# Designing an antibody Fv against a FeoA-like protein

The target is the ferrous iron transporter FeoA-like domain-containing protein.

Target sequence: MKTLGDVAVGDSSVIVKLHGTGALRRHLMDMGLIKGTAFKVVKVAPLGDPVQITVRGYELSIRKEEAAIVEVE

Starting Fv, each chain numbered sequentially: VH: QVQLQQSGAELVRPGTSVKVSCKASGYTFTDHATQWIKQRPGQGLEWIGVIDQAVGYTDYNANFKGKATLTADKSSSIVYMQLSSLTSDDSAVYFCAREDDDDFIALEYWGQGTTLTVSS VL: DVVMTQTPLSLPVSLGDQASISCSSSQSLLDSDGNTYLHWYLQKPGQSPKLLIYKASNRFSGVPDRFSGSGSGTYFTLKISRVEAEDLGVYFCSQNLQEPETFGGGTKLEIK

The predicted pose of the binder on its target:
């Protein structure tokens, strides 16, 4: 299974499923990370946290632990 | 049909550890997170924590950090809860429960419970 | 942690009575998605809890329509229009808007 945390800088993918708890899932959905959404990884901070992505024309910073529960294509 | 089959009752001594199992059947194991709930006699329900076995994510109630450890075996469809450094306060019935696939709205299916008795 | 408070602790009834159980939360359970993350469970003697009502007012599959949930924000009510023997047990409300998930202390529905 591939996660958002596995996507290299400069690459794009599509969200397949949000894992995790209901509260964590709701948080990610509120940020616009829902099934079928395309995104691109634009940079990763030196310690791997946070991961910066673009989605729907805006930028998001994703915690490493959050990126690890987002299943992607 | 969805089933969560828990391991049998345990009678253990203080200071030891125990590992309770929860075997899932009737659904795709990696599609649903599993939660653990404690119920002491005459007391309410207390959330222990959650494991999303698909990605290895765990989170714990602060009251159980250092006490409970959740793991899973995807090949056998079993979730485990290890309780360490047992005391009489750990005597309780422990339930595993499955979250809903969409929106994680509630705990739809529960195991039958595992009674743990810690006695000297 | 979100504190869940149930009243009454014990509710003696006769079969056929209407029963009403209250649950309050220390903070709103309404999320920005428009859903209220308040759920009701019934634990019959010697059994595990079973889901009755999710998101304040939705009956879970197979739950009789004599059960209804209502409320929003911080105050919620579970009603049983005509109590049957199979309805006896301990009722718990819960919230999972915020971790840790928390439960009310329970309301025992029993025959007087």
């Amino acid at each position: 299974m591939k996660t958002l945390g596995d996507v290299a800088v400069g690459d794009s993918s599509v969200i397949v499923k949000l894992h995790g708890t209901g509260a964590l899932r709701r948080h990610l959905m509120d940020m616009g990370l829902i099934k079928g959404t395309a995104f691109k990884v634009v940079k990763v901070a030196p310690l791997g946290d946070p991961v910066q992505i673009t989605v729907r024309g805006y930028e998001l910073s994703i915690r490493k632990e959050e990126a690890a529960i987002v299943e992607v294509e | 049909q969805v089933q969560l089959q828990q391991s049998g009752a345990e009678l253990v001594r203080p200071g030891t550890s125990v590992k309770v199992s929860c075997k899932a059947s009737g659904y795709t194991f990696t599609d649903h997170a599993t939660q653990w709930i404690k119920q002491r006699p005459g007391q309410g329900l207390e959330w222990i924590g959650v494991i999303d076995q698909a990605v290895g994510y765990t989170d714990y109630n602060a009251n159980f950090k250092g006490k409970a450890t959740l793991t899973a075996d995807k090949s056998s469809s079993i979730v485990y809860m290890q309780l360490s450094s047992l005391t009489s306060d750990d005597s309780a019935v422990y339930f595993c429960a499955r979250e809903d696939d969409d929106d994680f709205i509630a705990l739809e299916y529960w195991g039958q419970g595992t009674t743990l008795t810690v006695s000297s | 942690d979100v504190v869940m408070t149930q009243t009454p602790l014990s509710l003696p009834v006769s079969l056929g009575d209407q029963a009403s159980i209250s649950c309050s939360s220390s903070q709103s359970l309404l999320d920005s998605d428009g859903n209220t993350y308040l759920h009701w469970y019934l634990q019959k003697p010697g059994q595990s809890p079973k889901l009755l009502i999710y998101k304040a007012s939705n009956r879970f599959s197979g739950v009789p329509d004599r059960f209804s949930g209502s409320g929003s924000g911080t105050y919620f009510t579970l009603k049983i229009s005509r109590v049957e023997a199979e309805d006896l047990g301990v009722y718990f409300c819960s919230q999972n808007l915020q971790e840790p998930e928390t439960f009310g202390g329970g309301t025992k529905l029993e025959i007087k």

Every structure and binding outcome here is computed, and nothing has been measured.

## VH D101S + F104L

Problem: How do these smaller CDR-H3 side chains affect the starting template?

Solution: Predicted binding is essentially unchanged. VH D101 forms a salt bridge with target K17 and a backbone hydrogen bond to target R25, where VH F104 also packs. Serine only grazes K17 and leucine finds no steady partner, so those contacts seem dispensable here.

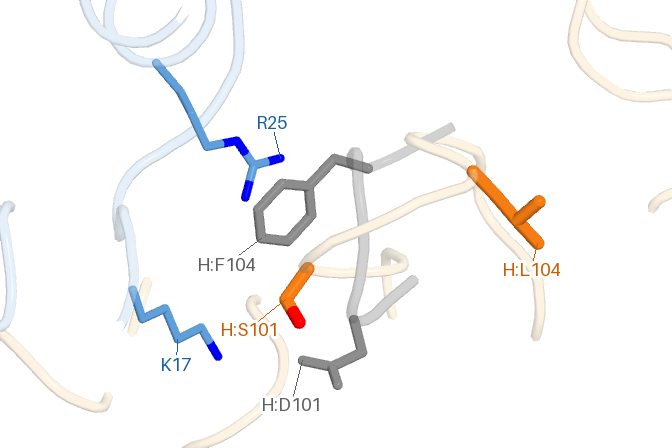
VH D101S + F104L near target K17 and R25, with the old binder overlaid on the new pose (old side chains gray, new orange, target blue). Each close-up shows one of several predicted models, with close polar atoms joined by dashes; the discussion ignores those that don't recur across predictions.

## VH F104L + VL L97D

Problem: What if the same leucine accompanies an aspartate in CDR-L3?

Solution: The mutant ranks about level. This time VH L104 packs against target R25. VL D97 keeps the backbone hydrogen bond to target R26, and VL D31 gains a salt bridge to that arginine, without evident benefit.

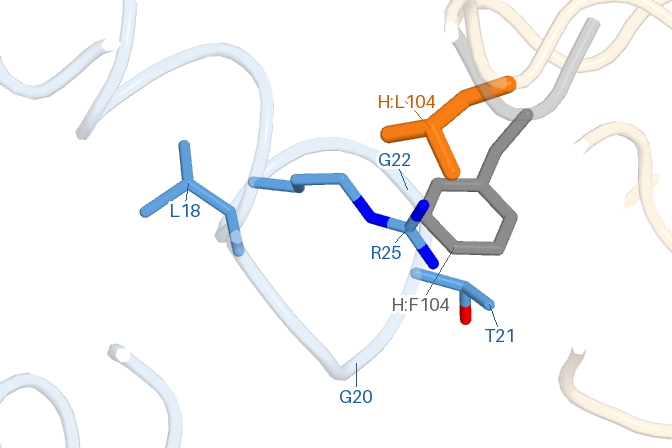
VH F104L near target G22 and R25.

## VH D102Y + VL E99N

Problem: What comes of removing an acid from each CDR3?

Solution: The pair is computed to be neutral. Neither residue at VH 102 steadily touches the target. VL E99 hydrogen-bonds to target T21, while the shorter asparagine merely brushes T21 through A23.

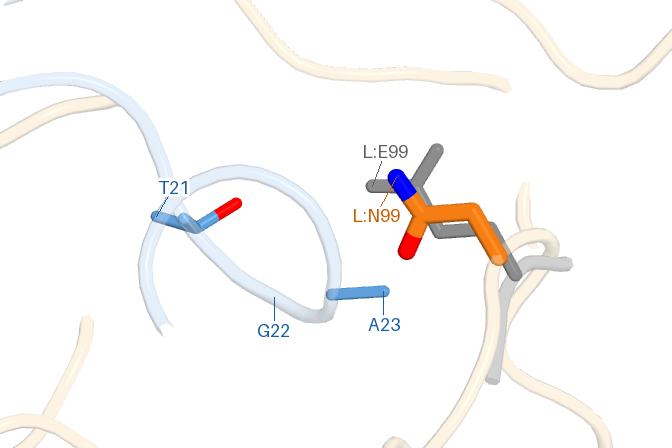
VL E99N beside target T21, G22 and A23.

## VL D31H + L97V

Problem: How does histidine in CDR-L1 fare with valine in CDR-L3?

Solution: Predicted binding stays about the same. VL D31 sits near the like-charged target D30, whereas histidine packs against target R26. Valine loses the backbone hydrogen bond to R26, so gains and losses may cancel.

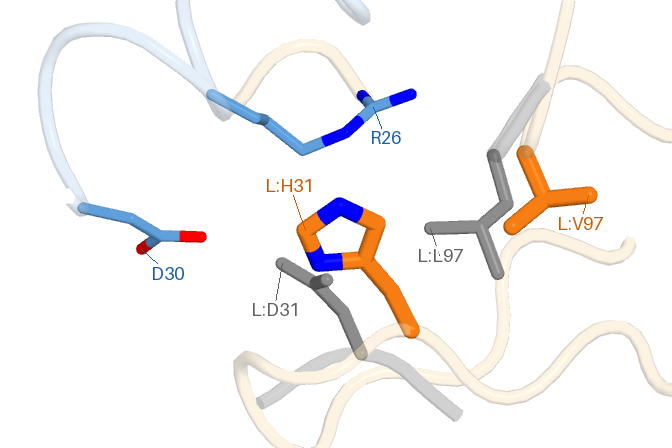
VL D31H + L97V near target R26 and D30.

## VH D101Y

Problem: What happens when an aromatic ring replaces this CDR-H3 acid?

Solution: The ranking hardly moves. Tyrosine trades the salt bridge and backbone hydrogen bond for packing against target K17, H19 and R25. As with serine, the charge appears optional.

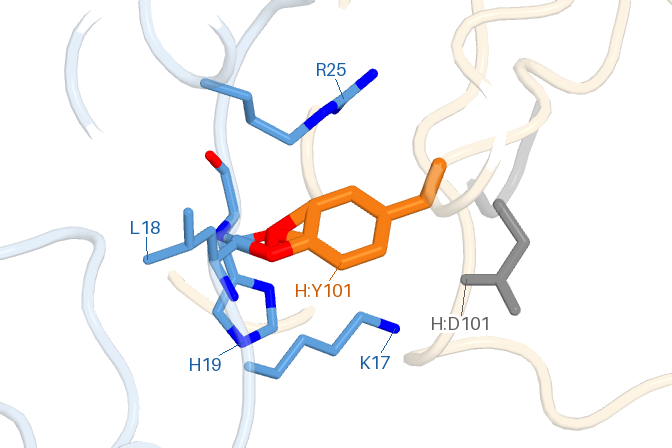
VH D101Y among target K17, L18, H19 and R25.

## VL E99Y

Problem: How does tyrosine fare at this CDR-L3 position?

Solution: The change is predicted to impair binding. Glutamate hydrogen-bonds to target T21, but the mutant cannot be placed reliably. Since asparagine is tolerated in a paired change, bulk is a likelier problem than lost charge.

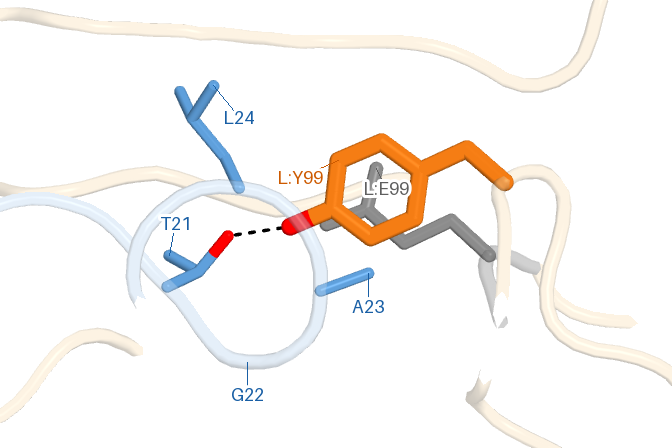
VL E99Y near target T21 through L24.

## VH D103E

Problem: Does lengthening this CDR-H3 acid matter?

Solution: Predicted binding is effectively unchanged. Aspartate only skims target R25 and M29, and glutamate makes no lasting contact, so little seems to be at stake.

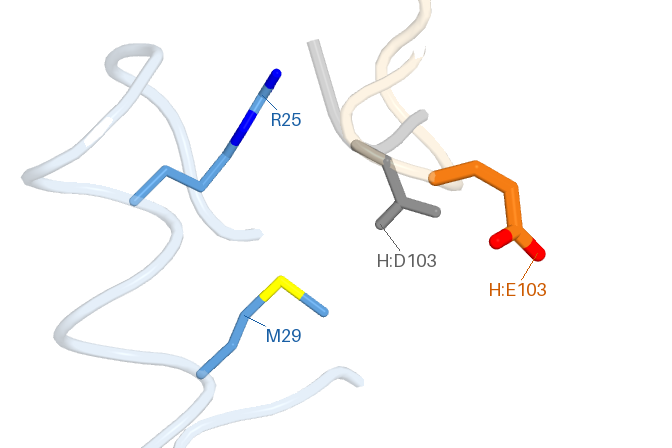
VH D103E near target R25 and M29.

## VL L97D

Problem: What does this CDR-L3 aspartate do alone?

Solution: It ranks alongside the template. The backbone hydrogen bond to target R26 fades to a light touch, while VL D31 again forms a salt bridge with R26, possibly compensating.

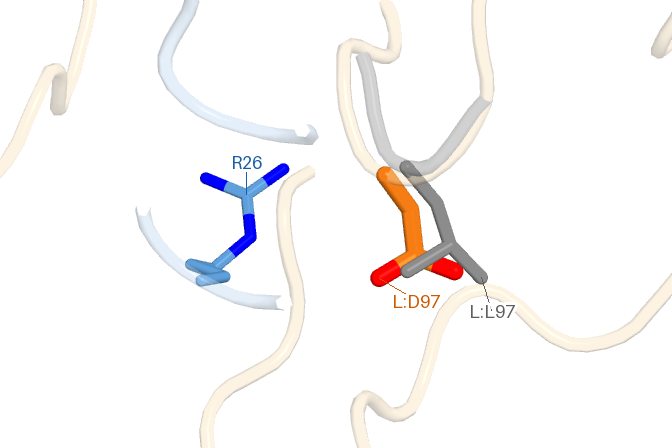
VL L97D beside target R26.

## VH D31E + D52Q

Problem: What follows from longer side chains in CDR-H1 and CDR-H2?

Solution: The pair is computed to be unfavorable. In the template, VH D31 makes a backbone hydrogen bond to target K17, and VH D52 nestles against target H19 and G20, bonding to the glycine's backbone. The mutant's pose is uncertain. That close fit may need a short side chain, though either change could be responsible.

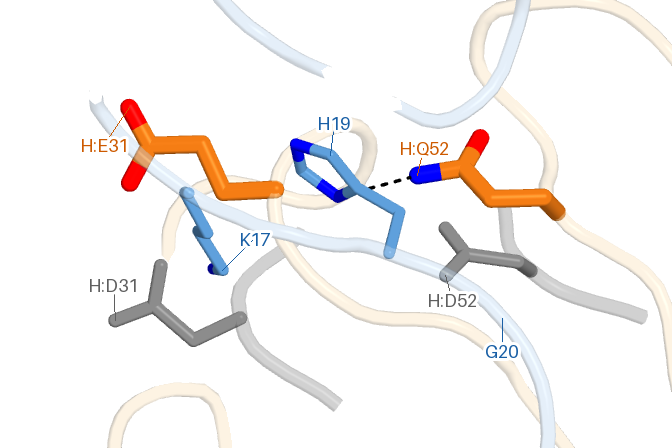
VH D31E + D52Q near target K17, H19 and G20.

## VH A54G

Problem: What does removing a methyl group from CDR-H2 do?

Solution: Predicted binding is improved, and this mutant becomes the template. Alanine grazes target M1 and H19, and glycine only M1. In CDR-H3, VH E99 gains a hydrogen bond to the backbone of target G22 and VH I105 packs there, while VH F104 leaves target R25. Local contacts don't explain the gain, but glycine's flexibility may let the Fv settle differently.

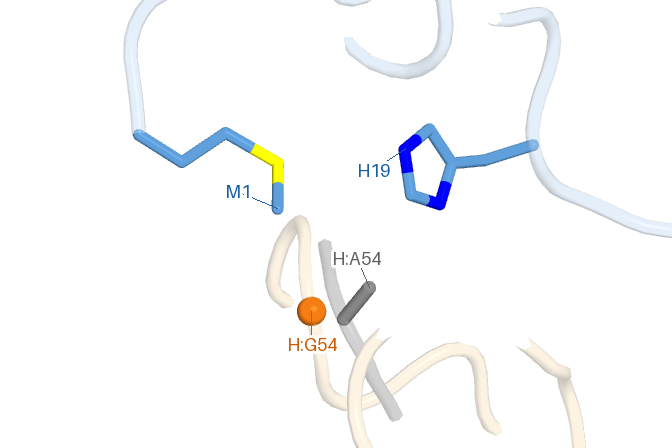
VH A54G beside target M1 and H19.

## VH Y57V + D103E

Problem: How does a smaller CDR-H2 residue combine with the longer CDR-H3 acid?

Solution: The mutant ranks about the same, so the template stays. VH Y57 covers target G20, L24 and I69, whereas valine packs against target T21. VH 103 loses the salt bridge it makes to target R25 in this template. The pose shifts, bringing VH D101 to target K35 and VH F104 to target L18 and M29, which may offset the losses.

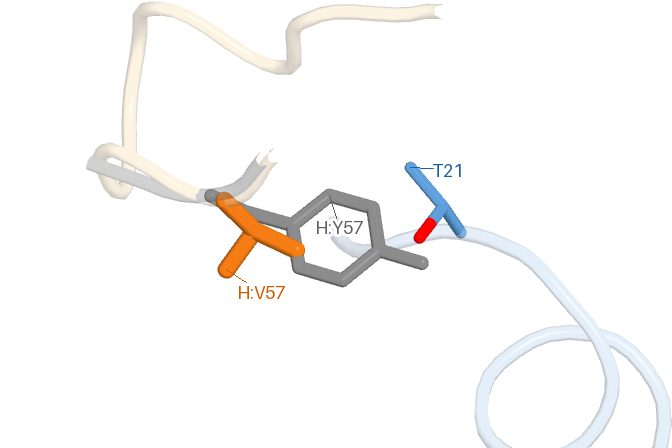
VH Y57V near target T21, with the old binder overlaid on the new pose.

## VH D31Q + V55G

Problem: What about glutamine in CDR-H1 with another glycine in CDR-H2?

Solution: The mutant ranks far lower, with no dependable pose. In the template, VH D31 bonds to target K17 and VH V55 rests on target H19 and I69. Glycine would remove that hydrophobic packing, but both unfavorable pairs so far also replace D31, so the cause is unresolved.

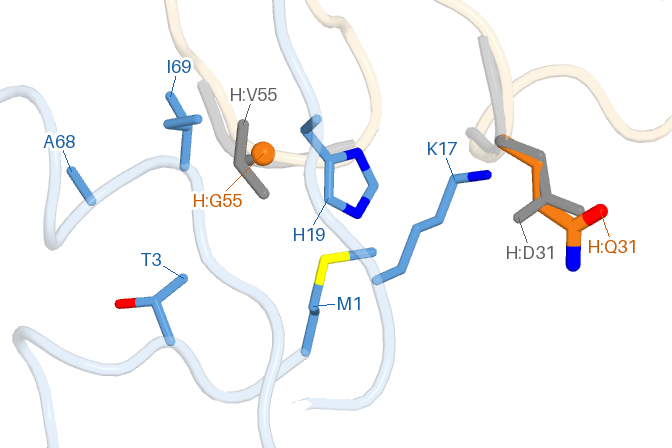
VH D31Q + V55G, overlaid on the template's pose, near target K17, H19 and I69.

## VL L97V + E101Y

Problem: What results from valine and tyrosine together in CDR-L3?

Solution: Predicted binding is greatly improved, and both changes enter the template. VL E101 has no steady partner, but tyrosine packs against target T21 and A23 and hydrogen-bonds to the backbone of G22 and A23. These small residues plausibly leave room for a ring and expose their backbone to its hydroxyl. Valine again loses the bond to target R26, making tyrosine the likelier contributor, though it is not tested alone.

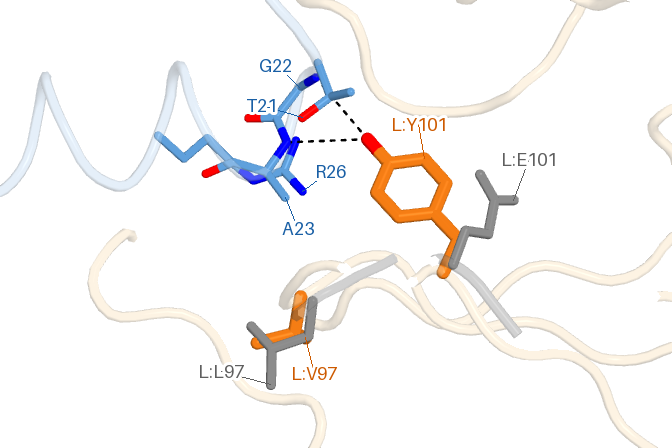
VL L97V + E101Y near target T21, G22, A23 and R26.

## VL N96D + E99Q

Problem: What if the negative charge moves along CDR-L3?

Solution: The pair is computed to be favorable and is carried forward. VL 96 keeps its backbone hydrogen bond to target R26, and VL 99 still bonds to and packs against target T21. VH F104 gains packing on target G22 and R26, and VH D31 on target K17. An acid may suit the positive R26, while uncharged T21 needs only a polar partner.

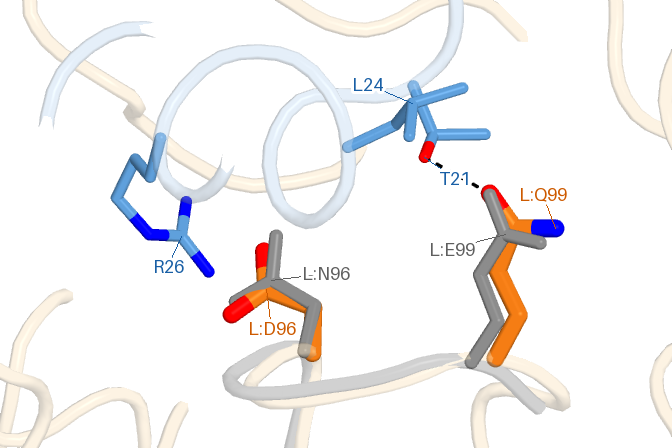
VL N96D + E99Q near target T21, L24 and R26.

## VH F104D + VL Q99S

Problem: How do short polar residues fare at these CDR3 positions?

Solution: Predicted binding is sharply reduced. VH F104 now lies across target G22, R25, R26 and M29, while aspartate scarcely reaches R25. Serine loses hold of target T21. A new salt bridge from VH D103 to target K17 does not make up the difference, and either change could bear the cost.

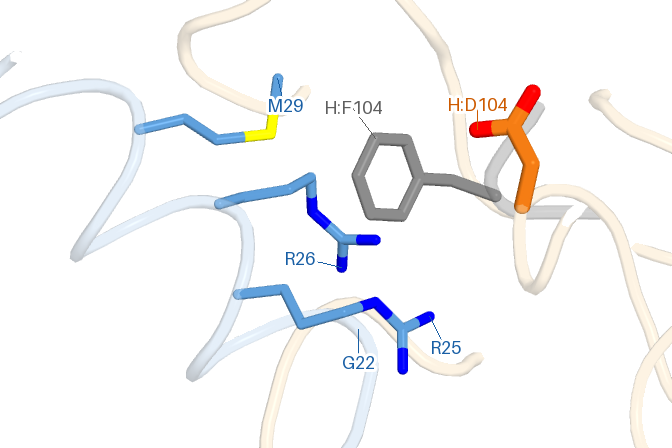
VH F104D near target G22, R25, R26 and M29.

## VH F104R + VL Y37W

Problem: What about arginine in CDR-H3 with tryptophan in CDR-L1?

Solution: The pair is computed to be strongly unfavorable, and its pose is unreliable. VH F104 and VL Y37 both pack against target R26 in the template. Arginine could repel target R25 and R26, and tryptophan could crowd the site, but their effects cannot be separated.

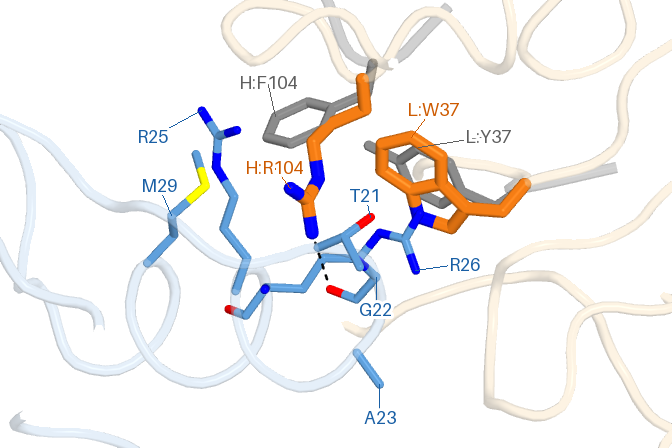
VH F104R + VL Y37W near target R25, R26 and M29.

## VL D96N

Problem: What happens when this CDR-L3 position alone returns to asparagine?

Solution: The mutant ranks much lower. The backbone hydrogen bond to target R26 survives, but VH F104 loses its packing on target R26 and M29. This isolates aspartate as important in this template, perhaps because its charge holds R26 where the ring can meet it.

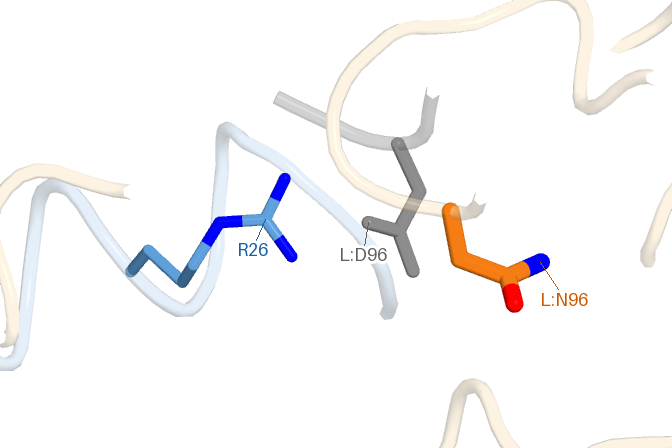
VL D96N beside target R26.

## What the target wants

The best design carries VH A54G and VL N96D + L97V + E99Q + E101Y. It ranks far above the start, with a confidently predicted interface.

Final sequence: VH: QVQLQQSGAELVRPGTSVKVSCKASGYTFTDHATQWIKQRPGQGLEWIGVIDQGVGYTDYNANFKGKATLTADKSSSIVYMQLSSLTSDDSAVYFCAREDDDDFIALEYWGQGTTLTVSS VL: DVVMTQTPLSLPVSLGDQASISCSSSQSLLDSDGNTYLHWYLQKPGQSPKLLIYKASNRFSGVPDRFSGSGSGTYFTLKISRVEAEDLGVYFCSQDVQQPYTFGGGTKLEIK

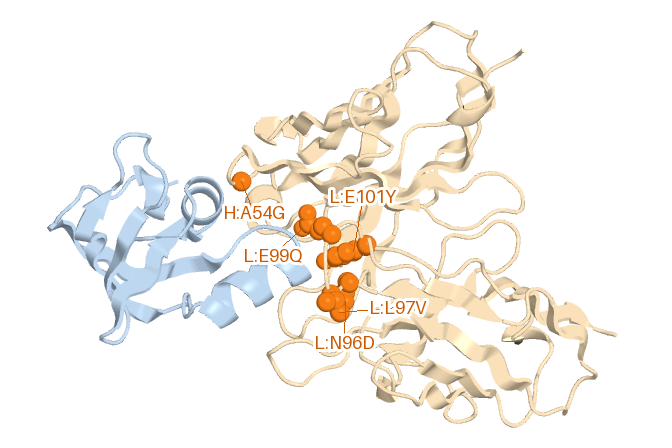
The final complex, with the target pale blue, the binder pale orange and changed side chains as orange spheres.

The predictions favor a close fit around the target's H19–T21 loop and the helix that follows. Tyrosine at VL 101 meets target T21–A23, beside a polar, nonaromatic residue at VL 99. In CDR-H2, glycine is preferred over alanine at VH 54. The retained VH D52 bonds to the target loop, while VH V55 and Y57 cover the patch around target I69, and VH D31 holds target K17.

Around target R25 and R26, the models favor acids alongside aromatic packing. Aspartate at VL 96 has the clearest support. VH E99 and VL D31 supply salt bridges, and VH F104 and VL Y37 supply the rings. VH 101–103 and VL 97 appear tolerant where tested.

The predictions argue against tyrosine at VL 99 and against neutralizing VL D96. With less certainty, since the changes come in pairs, they also discourage a charge at VH 104, serine at VL 99, tryptophan at VL 37, longer side chains at VH 31 or 52, and glycine at VH 55.